# Side-chain recognition between a minibinder and a peroxiredoxin

The target was a eumetazoan thioredoxin-dependent peroxiredoxin.

Target sequence: MPVLGETFPNFFVKTTFGDMHLHDFFKDSWGVFFSHPADFTPVCTTELARVVQLMDEFTKRNCKVIALSCDSKESHLNWEKDIKMYAGKDGPFPYPIIADENRDIAVELQMIDPDEKDSKGLPLAARAVFIIDPNKKMRLSILYPATTGRNFE

Starting 68-residue minibinder: MKVSVKAPRDSRVHIDIENEETGDKLEIDIALKNDPSDEILIDLLQLALDMLEPFRDVDLIIELEDPN

The predicted pose of the binder on its target:
């Protein structure tokens, strides 16, 4: 689990932009690292599409964006067309998507959703957002602690 | 929905938000540094909320200094 105010881990990541170390991708910029449960689902598509629409706002603030799910790189690349169509944007996809197929990054960040599984019964990443400053310190987190709005009464 | 929070400079802030219609909940934790990066961080927070579908309508206002 990354610690607020401490250095965010320098993961080696396999992404739609190629393989890289996370801190090298961020360079001297701010970074937004966010996770989503699964490719080709309605809510995730709208969320990733909103990031496409907001990309100029991130760029104006010297901020790079990177996403993660446990789907394959091939899945991410095939999904990008749907995301861009929903966003109403043409051109190259503007941010990398990490393929954390073995769940190593999601486990280290404690972002495994116990209630969500893929079609093969493997766990999915939870929804989380981390904001990392130019010195690689984690300055902000947004976590979904539980989706238990159910009332037993 | 507008949420206002006053935060001392160089502090840690914890905010819980619930969408009562869906039951979706967020926990937001922020490390402020008492320098200009705090303003950029707050701008980025608003963008991050905008990208989260259940919370796009949240207008979160964080006041870093008390004017009095």
């Amino acid at each position: 689990m990354p610690v607020l105010g401490e250095t965010f881990p320098n993961f080696f990541v396999k992404t739609t932009f190629g393989d890289m170390h996370l801190h090298d991708f961020f360079k001297d910029s701010w970074g937004v690292f966010f996770s989503h449960p699964a490719d080709f689902t309605p809510v995730c598509t709208t969320e990733l599409a909103r990031v496409v629409q907001l990309m100029d706002e991130f760029t104006k603030r010297n901020c790079k964006v990177i996403a993660l799910s446990c789907d394959s790189k091939e899945s991410h690349l095939n999904w990008e067309k749907d995301i861009k169509m929903y966003a109403g944007k043409d051109g190259p996809f503007p941010y990398p998507i990490i393929a954390d197929e073995n769940r190593d990054i999601a486990v280290e960040l404690q972002m495994i959703d116990p209630d969500e599984k893929d079609s093969k019964g493997l766990p999915l990443a939870a929804r989380a957002v981390f904001i990392i400053d130019p010195n690689k310190k984690m300055r902000l987190s947004i976590l979904y602690p539980a989706t238990t709005g159910r009332n037993f009464e | 929905m507008k949420v206002s929070v006053k935060a001392p400079r160089d502090s840690r802030v914890h905010i819980d938000i619930e969408n009562e219609e869906t039951g979706d909940k967020l926990e937001i934790d922020i490390a402020l540094k008492n320098d200009p990066s705090d303003e950029i961080l707050i701008d980025l927070l608003q963008l991050a909320l905008d990208m989260l579908e259940p919370f796009r309508d949240v207008d979160l206002i964080i006041e870093l200094e008390d004017p009095n």

All structures and binding outcomes here were computed, and none was measured.

## The binder's pairing strand and its surroundings

In the first step, the binder with L26A+A31L+D50N was predicted to bind comparably to the starting design. Binder A26 only grazed target I142 and Y144, N50 gave up a salt bridge to target R50, and L31 kept the backbone hydrogen bonds to target R139. Only a predicted improvement displaced the parent sequence, the best design so far, so these replacements were dropped.

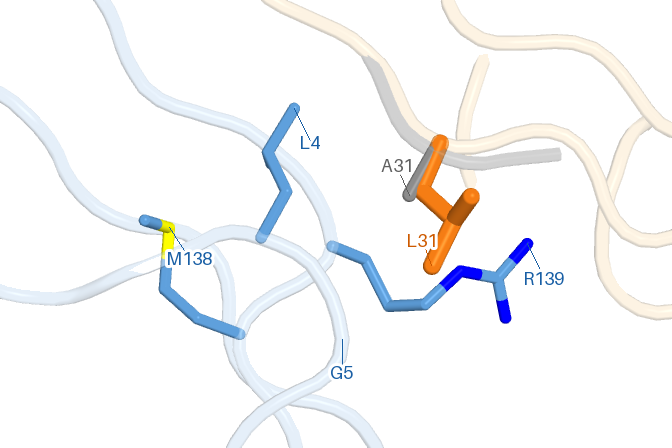
A31L beside target L4, G5, M138 and R139, with the old side chain gray, the new one orange and target residues blue. The close-ups each come from a single predicted structure, whose polar contacts are dashed; the text goes by what most predictions agree on, which may be fewer bonds.

Variant A31L+L52H+D66P was predicted to preserve affinity. In a binder loop, H52 exchanged leucine's packing on target V129 and I142 for contact with target E47 and a hydrogen bond to target Y144, perhaps an even trade. Binder position 66 made no lasting contact.

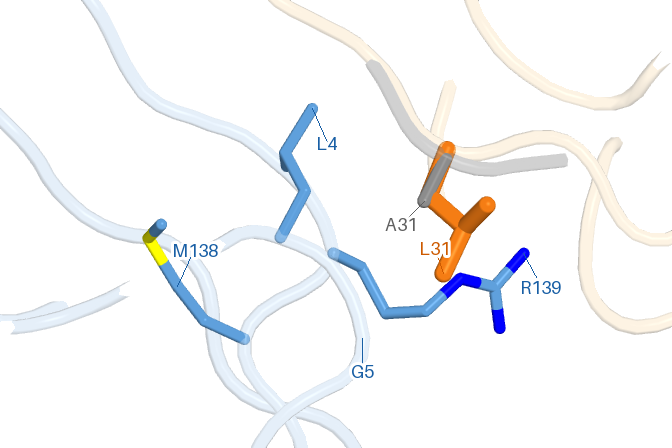
A31L with target L4, G5, M138 and R139.

Introducing L26F+E27L+L49T kept the modelled affinity. Binder F26 reached target Y144 but no longer I142, and position 49 remained peripheral. Binder L27 still paired with target L143, since hydrogen bonds between strands use backbone atoms.

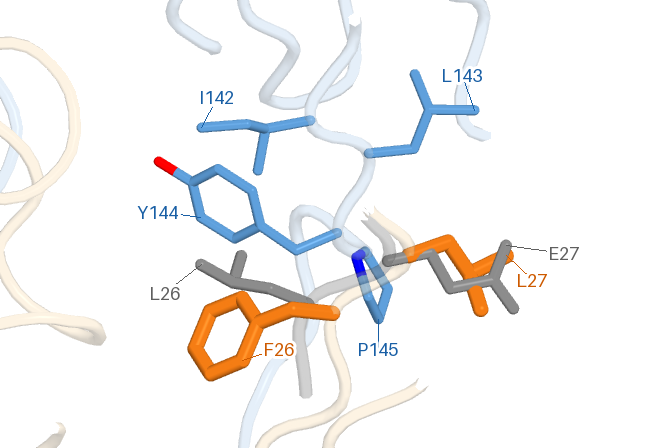
E27L and L26F with target I142, L143, Y144 and P145.

Engineered into the parent sequence, E27Q+L44A+L45I preserved predicted binding. Binder Q27 maintained the pairing, but in the helix I45 lost target I142, and A44 gave up most of leucine's packing among target W30, F58, R61, C63 and I131. The contacts did not explain this tolerance.

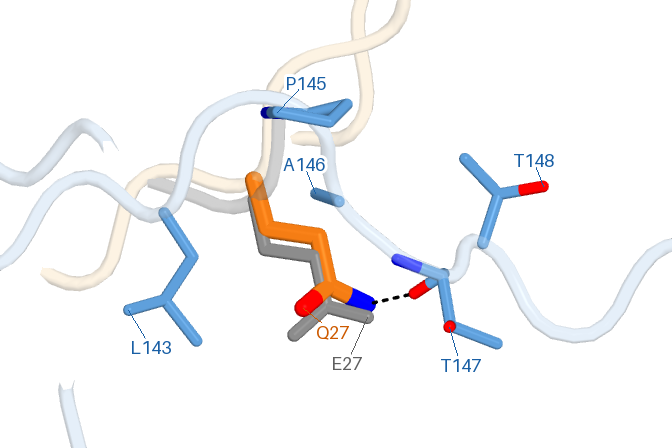
E27Q with target L143, P145, A146, T147 and T148.

The combination D10G+A31L+D50N was classed as affinity-enhancing in the prediction and became the parent sequence. Binder N50 hydrogen-bonded to target R50 in place of the salt bridge, L31 kept alanine's partners, and G10 sat in a loop without steady target contact. The contacts offered no clear cause, and A31L and D50N had already appeared together, alongside L26A, without benefit.

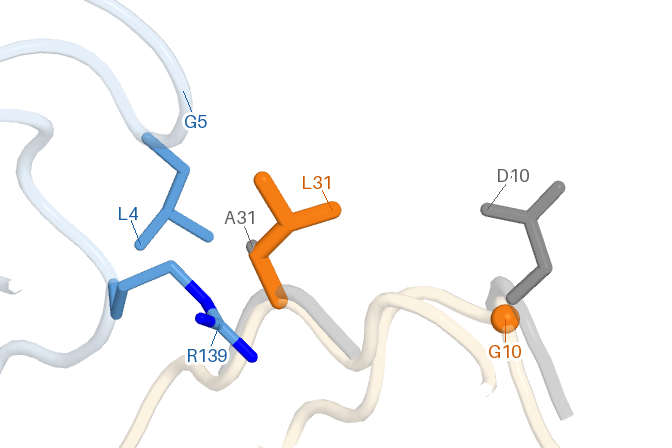
A31L and D10G with target L4, G5 and R139.

## The helix and its flanking loops

On this prediction, L26W+I30L+L52K would weaken binding. Binder K52 gained a salt bridge to target E47, and L30 still met target L140, but positions 26 and 52 both released target I142. The new charge pair may not have repaid that lost hydrophobic cover.

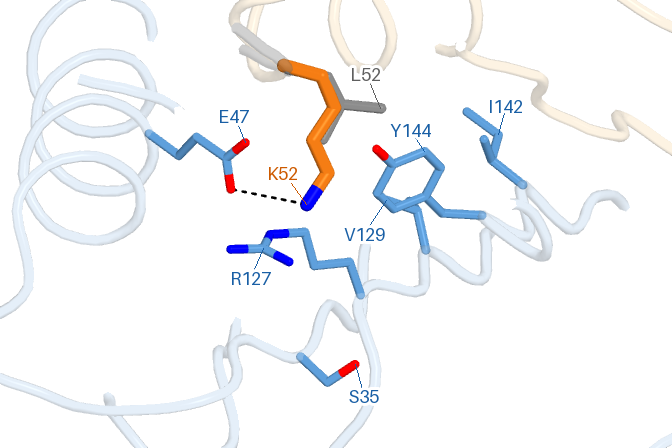
L52K with target S35, E47, R127, V129, I142 and Y144.

The binder with L26E+S37N+L41K was predicted to bind far more weakly than the parent sequence. Binder K41 lost target I131 and L140 and brought a positive charge near target R139, to which N37 no longer hydrogen-bonded. Repulsion plausibly contributed, as might the charge of binder E26 against hydrophobic target I142.

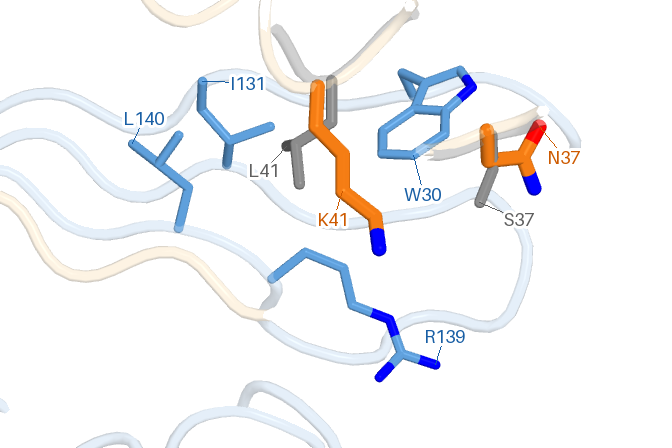
L41K and S37N with target W30, I131, R139 and L140.

Variant N50Q+E53R+F55L was computed to lower affinity. Binder Q50 kept asparagine's contacts, but R53 lost the hydrogen bond to target T46, and L55 moved from target Y144 to I142. Losing the contact between aromatic rings may have mattered.

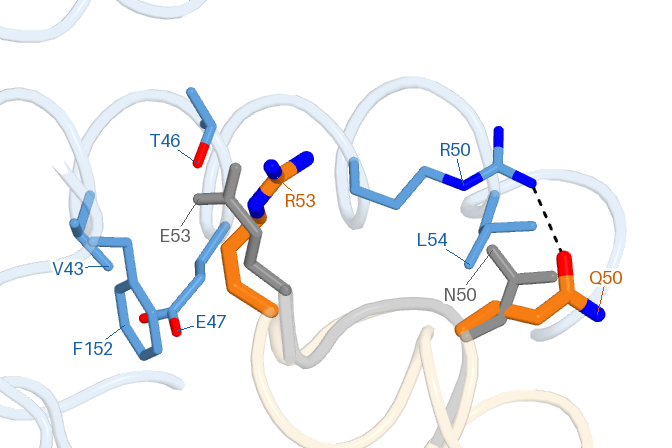
E53R and N50Q with target V43, T46, E47, R50, L54 and F152.

Introducing K33D+I40W+D43Y lowered the predicted affinity. Binder D33 formed salt bridges with target K137 and R139 but approached the like-charged target D133. Binder W40 reached target R61, while Y43 forfeited the salt bridge to it, and N50 lost its target contacts. These costs apparently outweighed the gains.

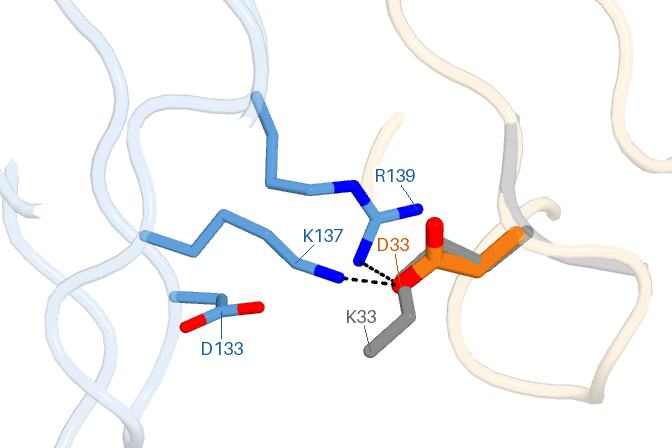
K33D with target D133, K137 and R139.

In the parent sequence, L41Q+L47F+L52R left modelled binding about unchanged. Binder Q41 lost target I131 and L140, while F47 added target L54. Binder R52 paired with target E47 and hydrogen-bonded to the backbone of target S35 and A128, though near the positive target R127. Gains and losses may have cancelled.

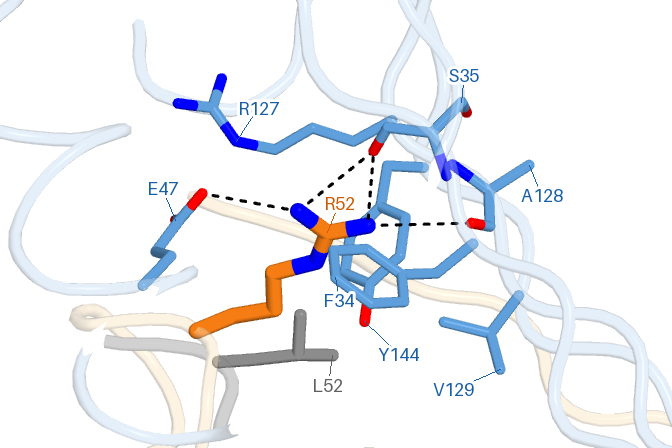
L52R with target F34, S35, E47, R127, A128, V129 and Y144.

The prediction classed D29S+L31M+L41V as affinity-neutral. Binder S29 kept its backbone pairing with target S141, M31 extended to target G5, and V41 lost target I131. With both glutamine and valine tolerated at position 41, the earlier trouble with lysine, if it arose there, looked more like charge than lost packing.

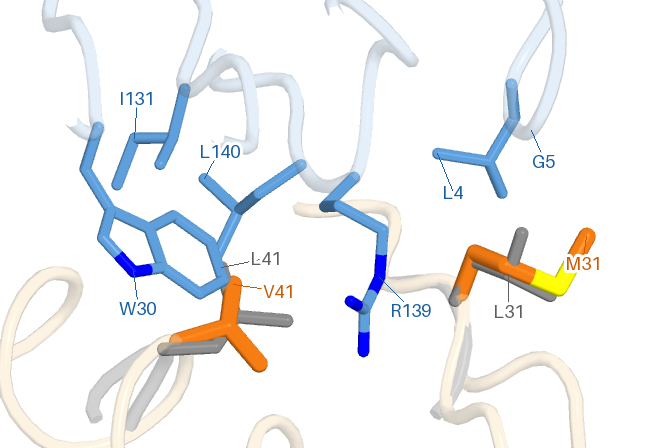
L31M and L41V with target L4, G5, W30, I131, R139 and L140.

## Side chains across the strand and helix face

By the prediction, E27S+D38W+N50Q would make binding much weaker. Binder W38 had no lasting contact where aspartate had formed a salt bridge with target R139, a plausible cost. Binder S27 also lost target P145, and Q50, though it kept its contacts, had appeared in another weakened variant.

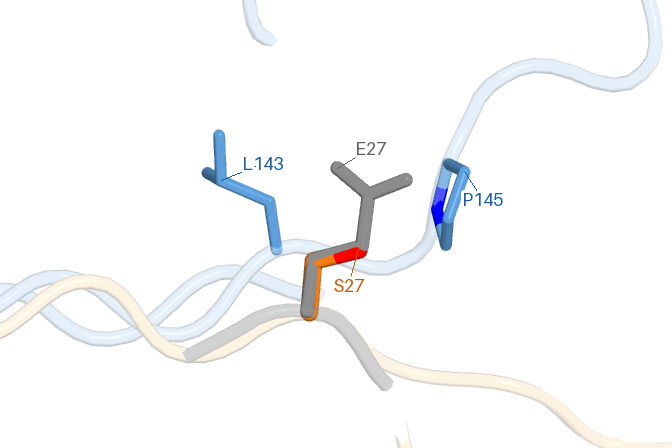
E27S with target L143 and P145.

The binder with G23Y+L26F+L52D was a weaker predicted partner than the parent sequence. Binder Y23 only brushed target T147, and positions 26 and 52 again released target I142. Binder D52 also placed a carboxylate near target E47, a likely repulsion.

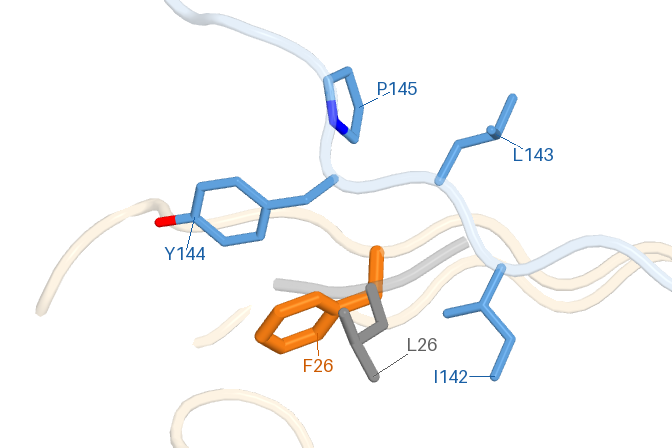
L26F with target I142, L143, Y144 and P145.

Variant I28T+L32V+A48F was predicted to lower affinity sharply. Binder T28 put a polar hydroxyl against target L140 and I142, while V32 stayed marginal. Binder F48 newly reached target V32, F34 and V129, yet N50 lost its contacts, suggesting that the bulky ring may have displaced the helix.

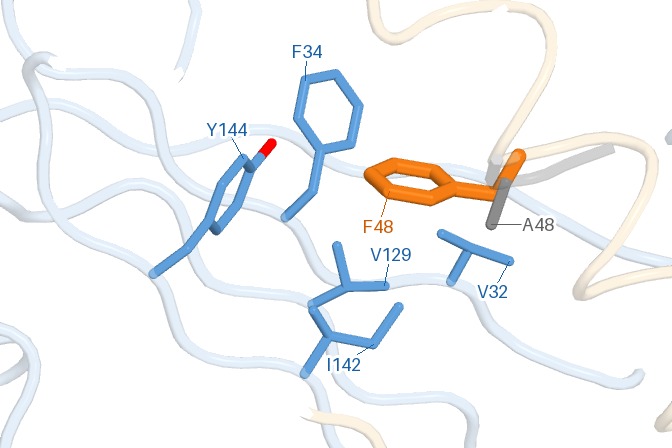
A48F with target V32, F34, V129, I142 and Y144.

Introducing E27D+L32V+R56N reduced the computed affinity. Binder D27 kept glutamate's contacts, V32 remained marginal and N56 gained packing on target R50. These changes explained little, although binder N50 and E53 lost hydrogen bonds to target R50 and T46, respectively.

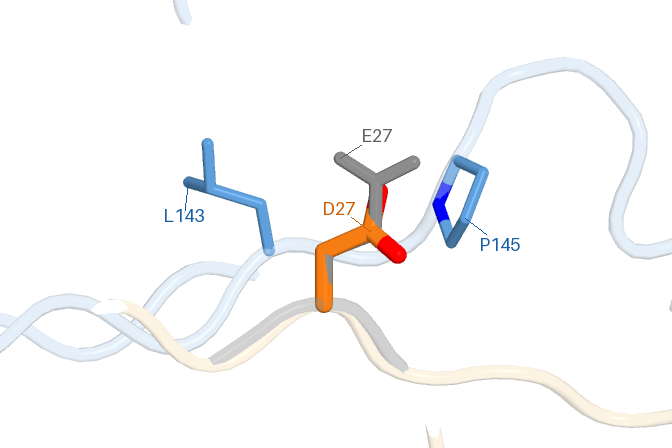
E27D with target L143 and P145.

Built into the parent sequence, E27T+I30M+L44Q loosened predicted binding. Binder T27 lost target P145, M30 still met target L140, and Q44 retained only target C63 from leucine's pocket. Because alanine had been tolerated at position 44, an amide in these largely hydrophobic surroundings was a likelier problem than lost packing alone.

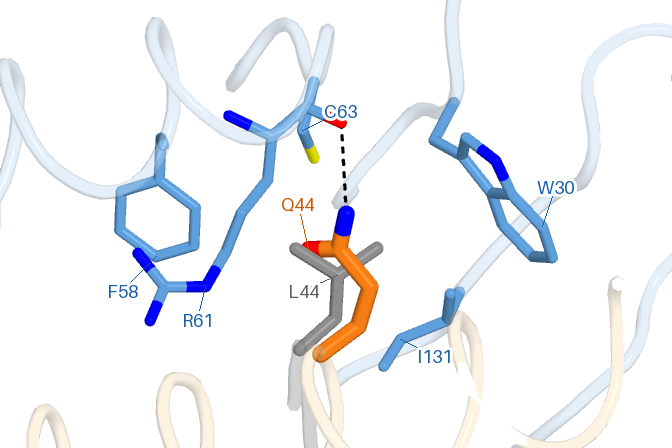
L44Q with target W30, F58, R61, C63 and I131.

## The helix tip and the neighbouring strand

The set L26H+E27N+M51I was classed as affinity-reducing in the model. Binder H26 lost target I142 and N27 lost target P145. At the helix tip, binder I51 traded methionine's contacts with target F34 and V129 for E47, L54 and F58. No single cause could be separated.

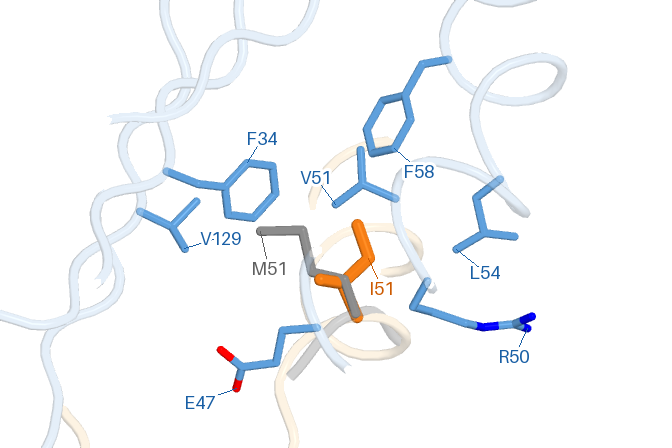
M51I with target F34, E47, R50, V51, L54, F58 and V129.

On this prediction, L26A+M51D+L52H would strengthen binding, and the variant became the parent sequence. Binder H52 hydrogen-bonded to target E47 and lay against target R127 and Y144, while A26 kept contact with Y144. Binder D51 left methionine's hydrophobic site and rested against target E47 and R50 without a salt bridge. Polar residues may have suited this charged patch, but the credit belonged to the combination, since L26A and L52H had each appeared in neutral steps.

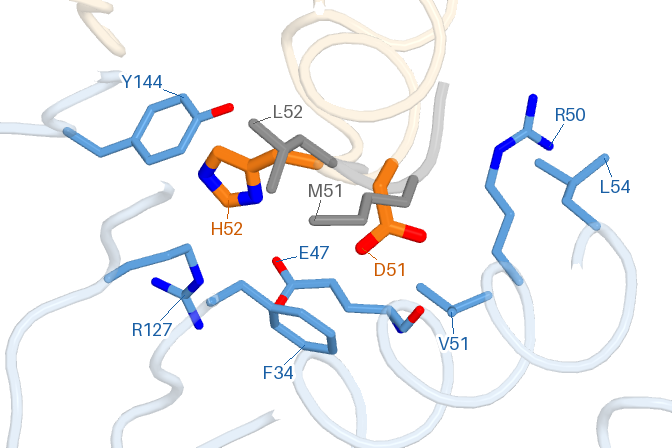
M51D and L52H with target F34, E47, R50, V51, L54, R127 and Y144.

The binder with D29E+I30F+L45I was predicted to bind comparably to the parent sequence and was not kept. Binder E29 preserved the pairing with target S141, and F30 still covered target L140, while I45 lost target I142. Retaining the backbone bonds and hydrophobic character apparently sufficed.

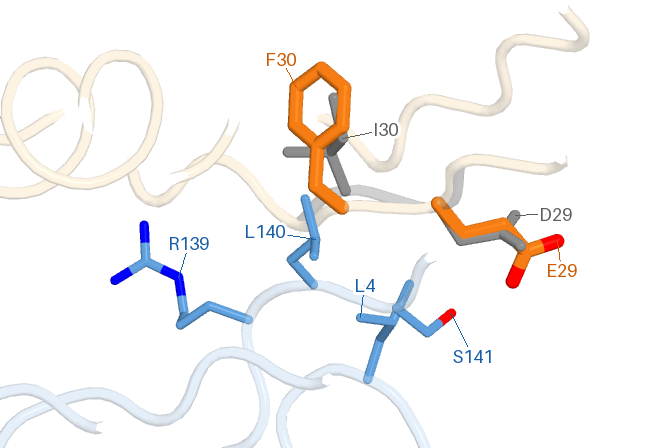
D29E and I30F with target L4, R139, L140 and S141.

## What the target favored

The best design carried D10G+L26A+A31L+D50N+M51D+L52H. It had a confidently modelled interface and was predicted to bind far better than the starting design.

Final sequence: MKVSVKAPRGSRVHIDIENEETGDKAEIDILLKNDPSDEILIDLLQLALNDHEPFRDVDLIIELEDPN

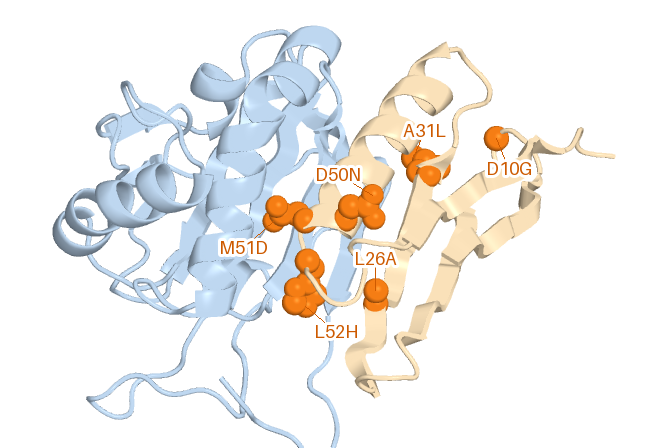
The final complex, with the target pale blue, the binder pale orange and side chains that differ from the start as orange spheres.

The predictions favored a binder strand whose positions 27, 29 and 31 paired by backbone with target L143, S141 and R139. Those positions accepted several side chains, though every variant with a shorter residue at 27 fared worse. Hydrophobic binder residues at 28, 30 and 45 covered target L140 and I142, while alanine sufficed at 26.

Along the helix, the preferred design set binder L41, L44 and L47 against the target patch around W30, F58 and I131, with binder D38 and D43 meeting target R139 and R61. At its tip, the predictions favored binder N50, D51 and H52 together beside target E47 and R50, followed by F55 against target Y144.

Because replacements always came in groups, the cautions remained inferences. For the binder, the predictions argued against positive charge at 41, negative charge at 52, polar residues at 28 or 44, a bulky ring at 48, and giving up the acids at 38 and 43.